The starting design is an 88-residue minibinder directed at a fumarate reductase from Actinomycetes, or possibly a single domain of that protein.

Target sequence: MVATSTHFTSEKAPCGRLRDGEHHREDDGDGFIVDHVDYACGCRRSRHEFHDGSVRIRVVRHDGKVLSDEHSADHEA

Starting binder sequence: SIVIEGRVLKTRGRTLRLRLPDRDVFIMLSARYNSPRIRRALRLINDPRLAPGTRVRVTLSASEAERLESKSGTYYMVRGIDRIEVLN

Structure prediction before any mutation:
């Protein structure tokens, strides 16, 4: 698994305010991919691609409220 | 603690795939961290005793694990493994 991290400034967080944050990506080289965005306020966006090609996208506000939690299947599965 | 018992299907780098009676479980070691705990977990999952078909009991810390469900099974994204016990 290979990981990369990048810092960003002043992007709109799930809470609606502009925040600094970190992008984190992990890739196992076999079809499992994780993309996390951690905002300075504590909000999070995450995208998981699983070995079967399905995708989960989740958005959580800094107070713990799940704003979005979506699942989709890969057409090539 | 989270305890998972199953048969080894595959080990590959940072992934341990187990077959349980009702689903597969994937234990995925995070690559964001290079701690002694992660390095030890890598040694645990790459132990040559973990050949396919081997029965094992894996113990994870709940505070170091994120559980995710998919059609292909349950995934645990972990920052460590407490132990892997070979069963007969």
């Amino acid at each position: 698994m290979v990981a990369t991290s990048t810092h960003f400034t002043s992007e709109k967080a799930p809470c609606g305010r502009l925040r600094d944050g970190e992008h984190h990506r992990e890739d196992d080289g076999d079809g499992f991919i994780v993309d996390h965005v951690d905002y300075a306020c504590g909000c999070r966006r995450s995208r998981h691609e699983f070995h079967d090609g399905s995708v989960r996208i989740r958005v959580v506000r800094h107070d713990g409220k799940v704003l979005s939690d979506e699942h989709s299947a890969d057409h090539e599965a | 603690s989270i305890v998972i018992e199953g048969r080894v299907l595959k080990t590959r780098g940072r992934t341990l795939r187990l077959r349980l009676p009702d689903r597969d479980v994937f234990i995925m070691l995070s690559a964001r961290y290079n701690s002694p705990r992660i390095r030890r977990a890598l040694r645990l999952i790459n132990d040559p005793r973990l050949a396919p078909g081997t029965r094992v009991r894996v113990t994870l810390s709940a505070s170091e694990a994120e559980r995710l469900e998919s059609k292909s099974g349950t995934y645990y994204m972990v920052r460590g493994i407490d132990r892997i016990e070979v069963l007969n």

All structures and effects on binding described here are computational judgements of a predicted interface, not measurements.

The binder lies across the target's strands and adjoining loops. Its Met28, Met77 and Tyr75 gather around target Phe32, while its Leu68 and Phe26 meet target Phe50 and His51, respectively. Binder Arg12 and Arg32 form salt bridges to target Asp30 and Asp38. Each variant is made from, and compared with, the best design so far, called the parent sequence.

## Variant 1: R14E, L29P, A31Y

Binder Arg14 and Ala31 rest against target Met1, which Leu29 grazes, and Ala31 makes a backbone hydrogen bond to target Glu26. Relative to the parent sequence, these mutations make the predicted interaction weaker, and they are dropped. No reliable pose emerges. A proline in a strand or a new acid near target Glu26 could be responsible.

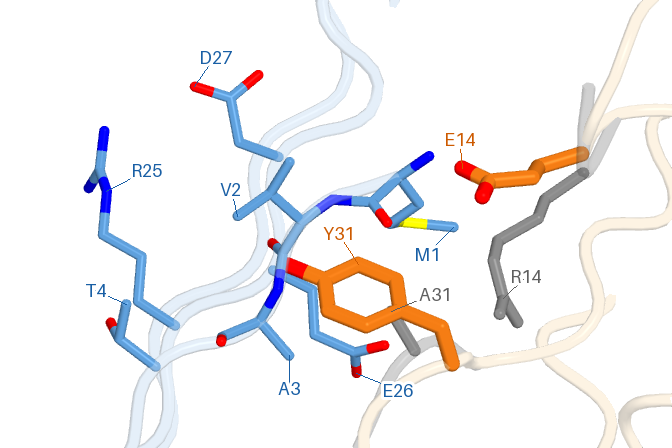
A31Y and R14E laid onto the parent's pose, with old side chains gray, new ones orange and target residues, including Met1 and Glu26, blue. Dashes in these pictures mark polar contacts in a single prediction; only those that persist from model to model count as bonds in the text.

## Variant 2: M28Y, L68F, M77E

Binder Met28 touches target Met1 and Phe32, Leu68 lies against target His48, Phe50 and Arg56, and Met77 covers target Phe32 and Val34. The predicted effect on binding is positive, and this variant becomes the parent sequence.

Binder Tyr28 now covers target Phe32 and Val34 and hydrogen-bonds to target Glu26. Phe68 keeps the leucine's partners, and Glu77 hydrogen-bonds to target His36 and His48. Among other shifts, binder Arg14 gains a salt bridge to target Glu26, while Arg12 loses its own. The tyrosine may take over the nonpolar patch as the glutamate satisfies the histidines, although the three contributions cannot be separated here.

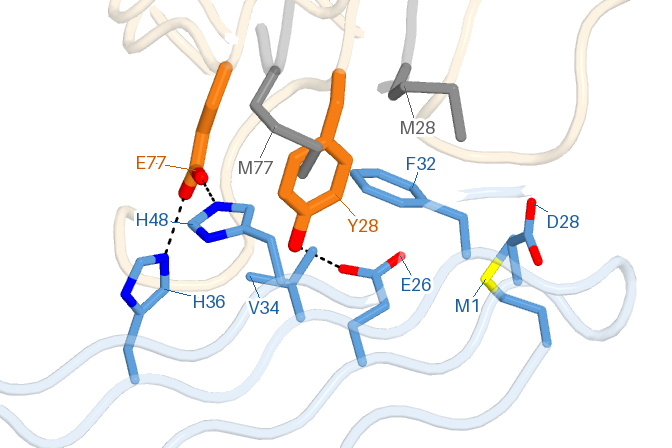
M28Y and M77E with target Glu26, Phe32, Val34, His36 and His48.

## Variant 3: D24E

Binder Asp24, in the third strand, has no lasting contact with the target. The binder carrying D24E shows essentially no change in predicted affinity, so the parent stays. Glu24 also finds no partner, which probably explains why its extra length matters little.

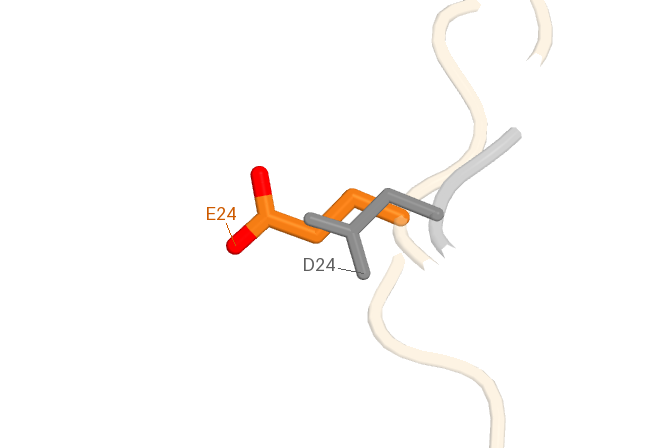
D24E, with no target residue close enough to draw.

## Variant 4: S30D

Binder Ser30 sits in a loop and only brushes target His36. When S30D is introduced, the modelled complex is far tighter, and the mutation is carried forward. Asp30 still only brushes the histidine, and binder Tyr28 loses its hydrogen bond to target Glu26, so the contacts do not explain the gain. The aspartate might steady the loop or improve the local electrostatics.

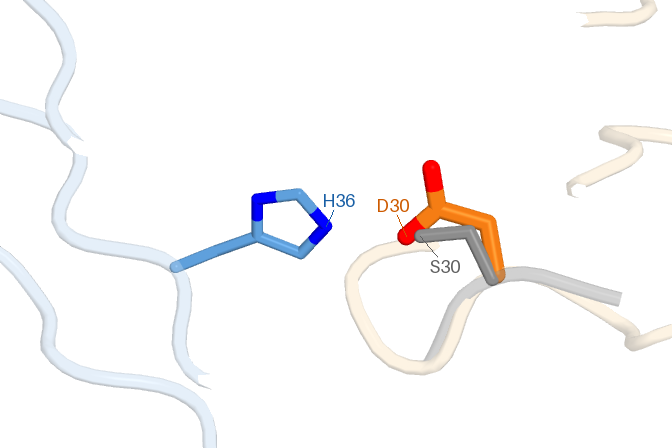
S30D beside target His36.

## Variant 5: D30N, S72R, E77T

Binder Asp30 grazes target His36, Ser72 touches target His51 and hydrogen-bonds to the backbone of target Asp52, and Glu77 bonds to target His36 and His48. Together the mutations make the predicted interaction much weaker and are discarded. The binder cannot be placed with confidence. Losing two acids near the histidines and crowding a loop contact with arginine are both plausible causes.

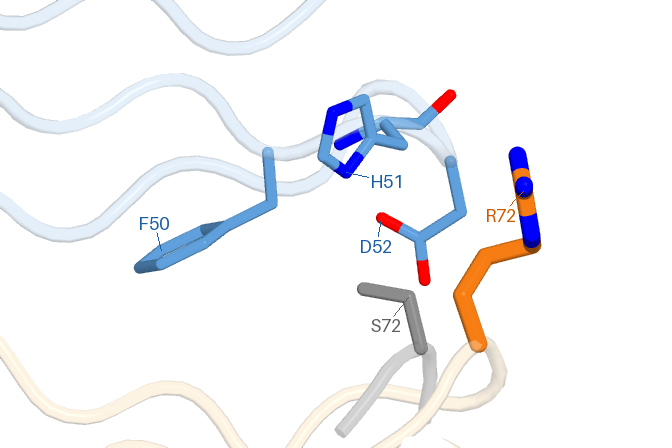
S72R with target Phe50, His51 and Asp52.

## Variant 6: R67N, F68Y, E77F

In the binder's fifth strand, Arg67 lightly touches target Arg56, and Phe68 rests on target His48, Phe50 and Arg56. Glu77, in the sixth, links target His36 and His48. The computed effect on binding is strongly negative, and the parent is retained. There is no dependable pose. Phenylalanine cannot supply the glutamate's hydrogen bonds, though the other mutations may also contribute.

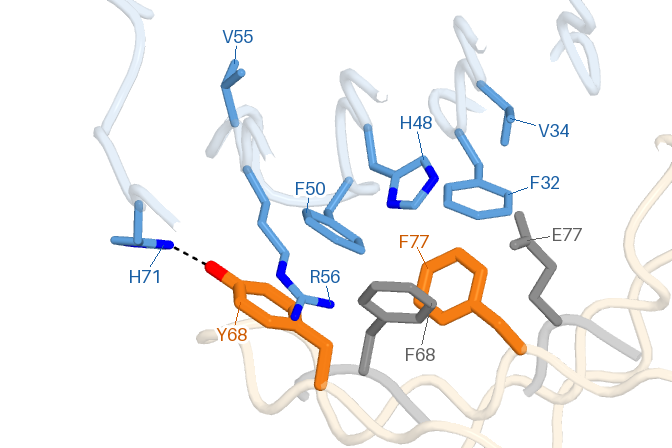
F68Y and E77F with target Phe32, Val34, His48, Phe50 and Arg56.

## Variant 7: E77L

Here the only residue changed is binder Glu77, the partner of target His36 and His48. Compared with the parent sequence, the variant shows a large loss of predicted affinity and is set aside. It yields no trustworthy pose. Leucine is of similar size but nonpolar, which suggests that the carboxylate's hydrogen bonds are what matters at this position.

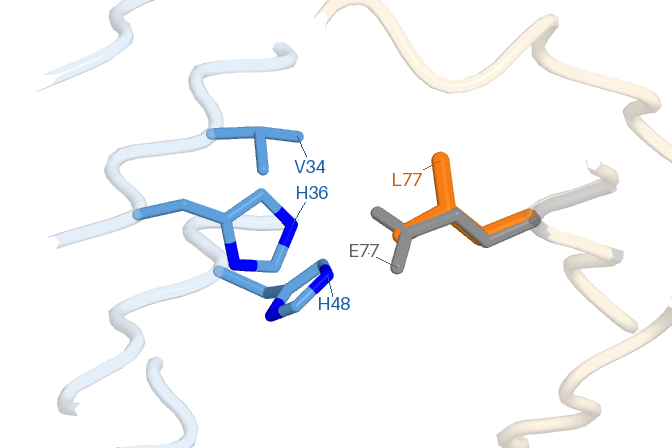
E77L laid onto the parent's pose, near target Val34, His36 and His48.

## Variant 8: T15R, E77P

Binder Thr15, in the second strand, just reaches target Met1, while Glu77 holds the histidine pair. With both mutations introduced, the modelled complex is far weaker, and neither is kept. Arg15 makes salt bridges to target Glu26 and Asp28, along with hydrogen bonds to the target backbone, but Pro77 has no persistent contact. The new bonds apparently cannot offset losing the glutamate, and proline may also distort the strand.

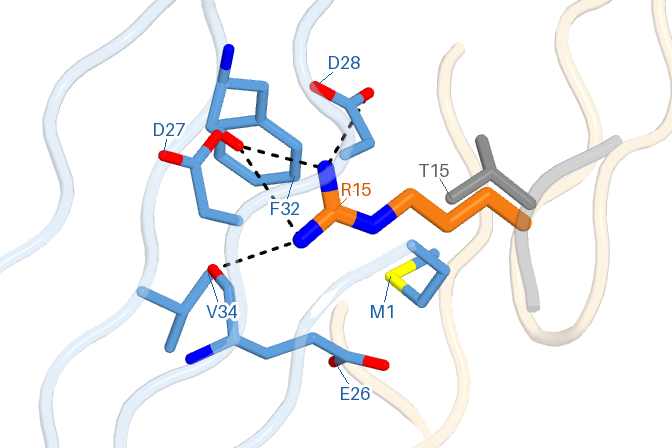
T15R with target Met1, Glu26, Asp28 and Phe32.

## Variant 9: F26T, R67E, E77Y

Binder Phe26 leans on target His51, Arg67 skims target Arg56, and Glu77 engages target His36 and His48. The predicted effect on binding is strongly negative, so the parent stands. Thr26 touches target Phe32 and His51, and Glu67 makes no regular contact. Tyr77 hydrogen-bonds to target His48 but not His36, while binder Phe68 loses its contact with His48. The bulky ring may be a poor substitute for an acid that reaches both histidines, though its effect is not isolated.

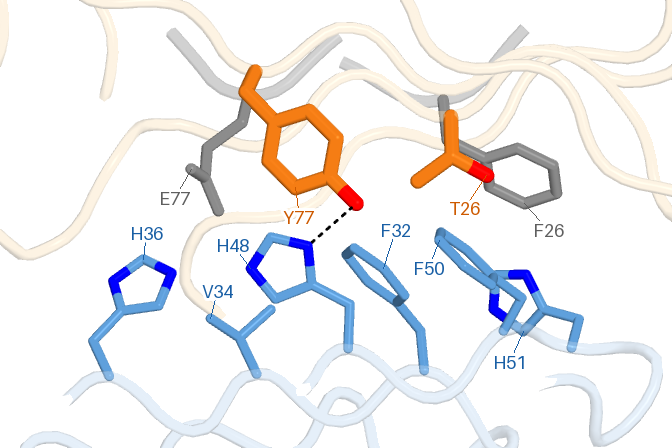
E77Y and F26T with target Phe32, His36, His48 and His51.

## Variant 10: R32E

Binder Arg32 extends from a loop to lie against target His24 and His36 and form a salt bridge with target Asp38, despite the like charge of target Arg44 nearby. The binder carrying R32E shows a large loss of computed affinity and is rejected. Its position on the target is uncertain. Charge reversal probably turns attraction to Asp38 into repulsion, outweighing any benefit near Arg44.

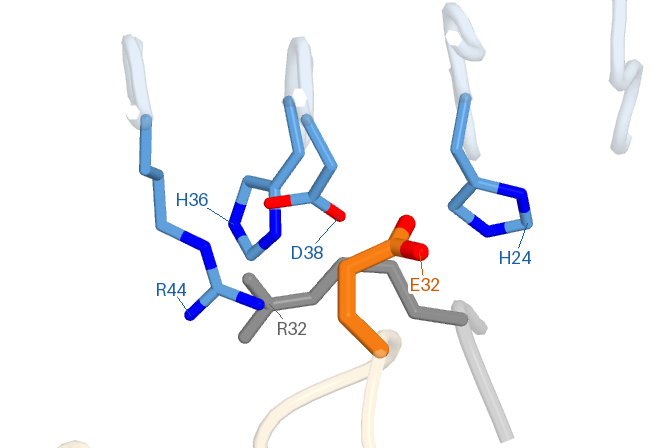
R32E with target His24, His36, Asp38 and Arg44.

## Variant 11: R14E, D30N, E77D

Binder Arg14 pairs with target Glu26, Asp30 grazes target His36, and Glu77 bonds to target His36 and His48. When all three are mutated, the predicted complex is much weaker, and the parent is kept. Asp77 preserves the histidine bonds and Asn30 still grazes His36, but Glu14 now faces a like charge in target Glu26. That repulsion is a likely contributor, possibly along with the lost charge at binder position 30 or the shorter reach at 77.

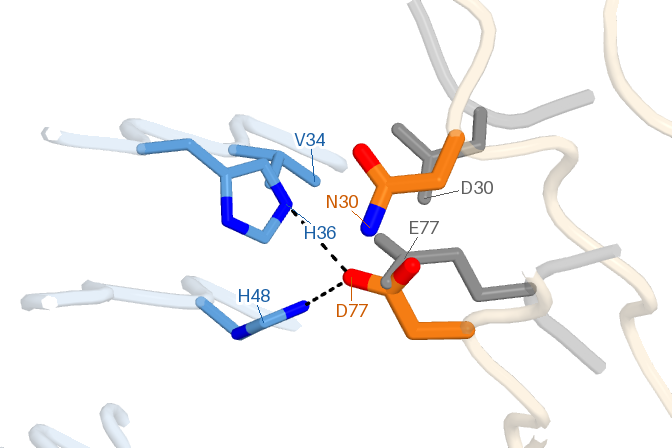
E77D and D30N with target Val34, His36 and His48.

## Variant 12: N34A

Binder Asn34 is a loop residue with no consistent target partner. N34A makes the predicted interaction neither stronger nor weaker and is not adopted. Alanine likewise makes no lasting contact, suggesting that the amide is dispensable.

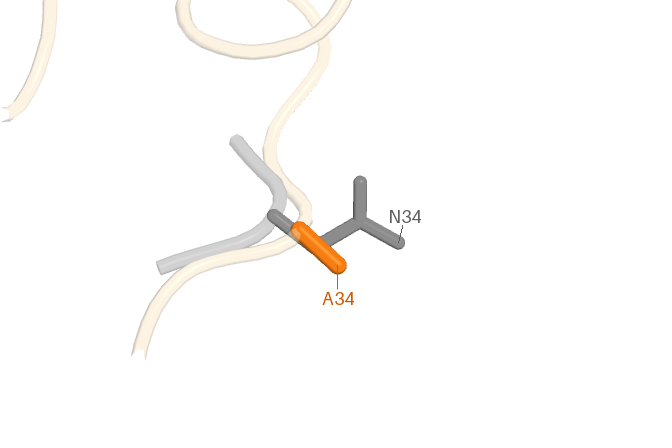
N34A, with no target residue within drawing distance.

## Variant 13: R67W

Binder Arg67 has only a glancing contact with target Arg56. The computed effect of R67W on binding is roughly neutral, and the parent is unchanged. Tryptophan does not settle against the target. This tolerance hints that position 67 is not the main cause of the losses in variants 6 and 9.

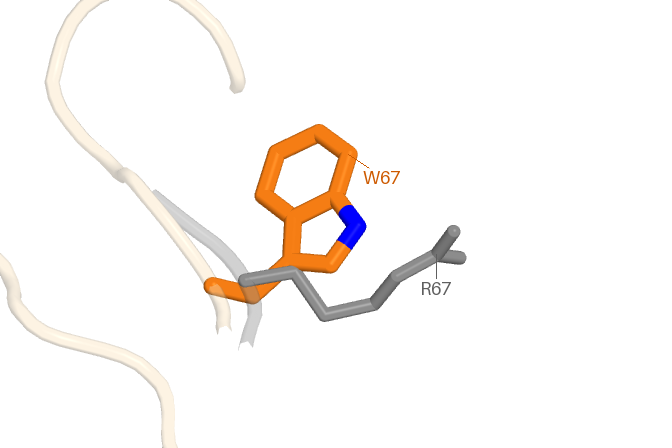
R67W, with no target residue near enough to show.

## Variant 14: F26G

Binder Phe26, in the third strand, sets its ring against target His51. The binder carrying F26G shows a steep drop in predicted affinity and is discarded. No convincing pose is found. Glycine removes the packing surface and may also loosen the strand that carries binder Tyr28.

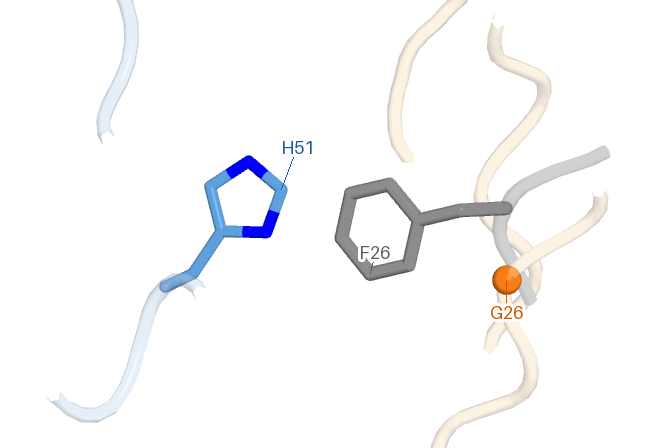
F26G beside target His51.

## Variant 15: R32H

Binder Arg32 contacts target His24, His36 and Asp38. When histidine replaces it, the modelled complex is far weaker, so arginine stays. The variant has no reliable placement. Histidine is shorter and mostly uncharged, so this result and R32E together suggest that the site needs arginine's reach and positive charge.

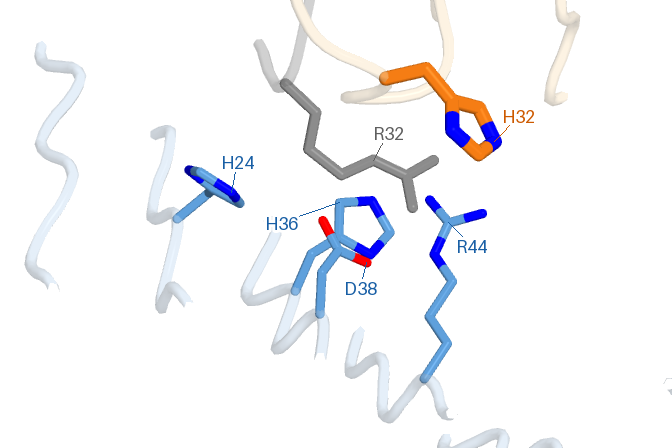
R32H with target His24, His36, Asp38 and Arg44.

## Variant 16: R40L, K71R

Binder Arg40, in the first helix, has no stable target contact, whereas Lys71, in a loop, touches target Asp52 and makes a backbone hydrogen bond to it. The two mutations make the predicted interaction stronger, and both enter the parent sequence. Leu40 remains out of contact, Arg71 keeps the lysine's interactions, and binder Ala31 gains a backbone hydrogen bond to target Glu26. Contacts at the mutated sites do not explain the improvement, and neither mutation can be credited alone.

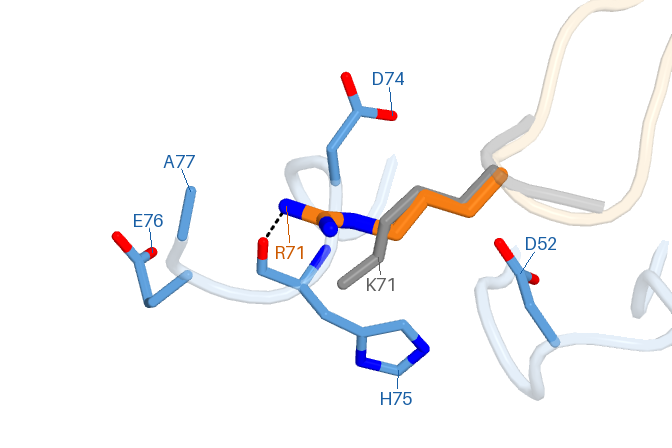
K71R with target Asp52 and the target segment from Asp74 to Ala77.

## Variant 17: I45L, L60F, V78A

Binder Ile45, in the first helix, and Leu60 and Val78, in strands, have no regular target partners. The predicted effect of mutating them is about neutral, and the parent is retained. The replacements also stay off the interface, which probably accounts for the result, although binder Arg32 no longer lies close to target Arg44.

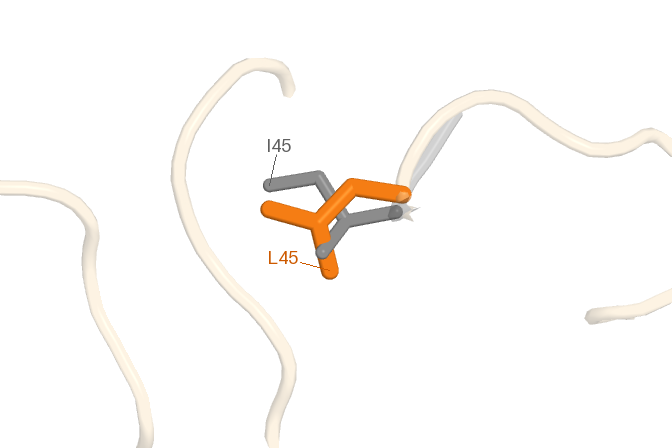
I45L, with no target residue close enough to appear.

## The resulting design

The best design is variant 16, which carries M28Y, S30D, R40L, L68F, K71R and M77E. Its interface is modelled with confidence, and it is predicted to bind far better than the starting design.

Final binder sequence: SIVIEGRVLKTRGRTLRLRLPDRDVFIYLDARYNSPRIRLALRLINDPRLAPGTRVRVTLSASEAERFESRSGTYYEVRGIDRIEVLN

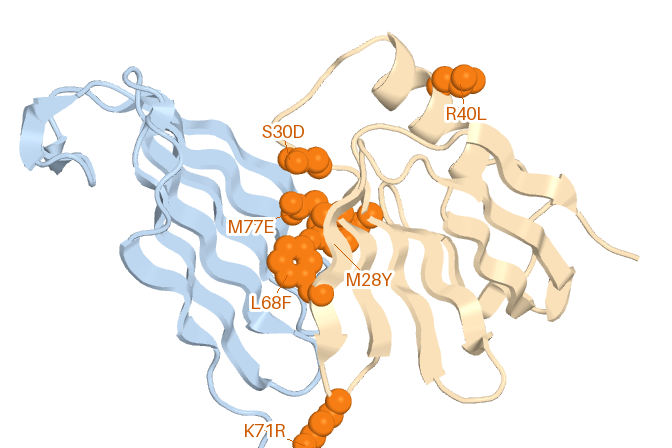
The whole final complex, with the target pale blue, the binder pale orange and side chains that differ from the start as orange spheres.

The predictions favor an aromatic centre bordered by well-matched polar groups. Binder Phe26, Tyr28, Phe68 and Tyr75 cover the surface formed by target Phe32, Val34, His48, Phe50 and His51. Single mutations most clearly support a glutamate at binder position 77 for target His36 and His48, an arginine at 32 for target Asp38, a packing side chain such as phenylalanine at 26, and an aspartate at 30, though the reason for the last is unclear. Around the edge, binder Arg14 and Glu66 pair with target Glu26 and Arg58, and the binder loop bearing Arg71 and Ser72 holds target Asp52.

The substitutions tried at binder positions 24, 34, 45, 60 and 78, and tryptophan at 67, make little predicted difference. The predictions argue against glycine at 26, a short neutral or acidic residue at 32, and giving up the acid at 77, even in exchange for new contacts elsewhere. On the weaker evidence of combined mutations, they also disfavor an acid at binder position 14, facing target Glu26, and proline in the interface strands.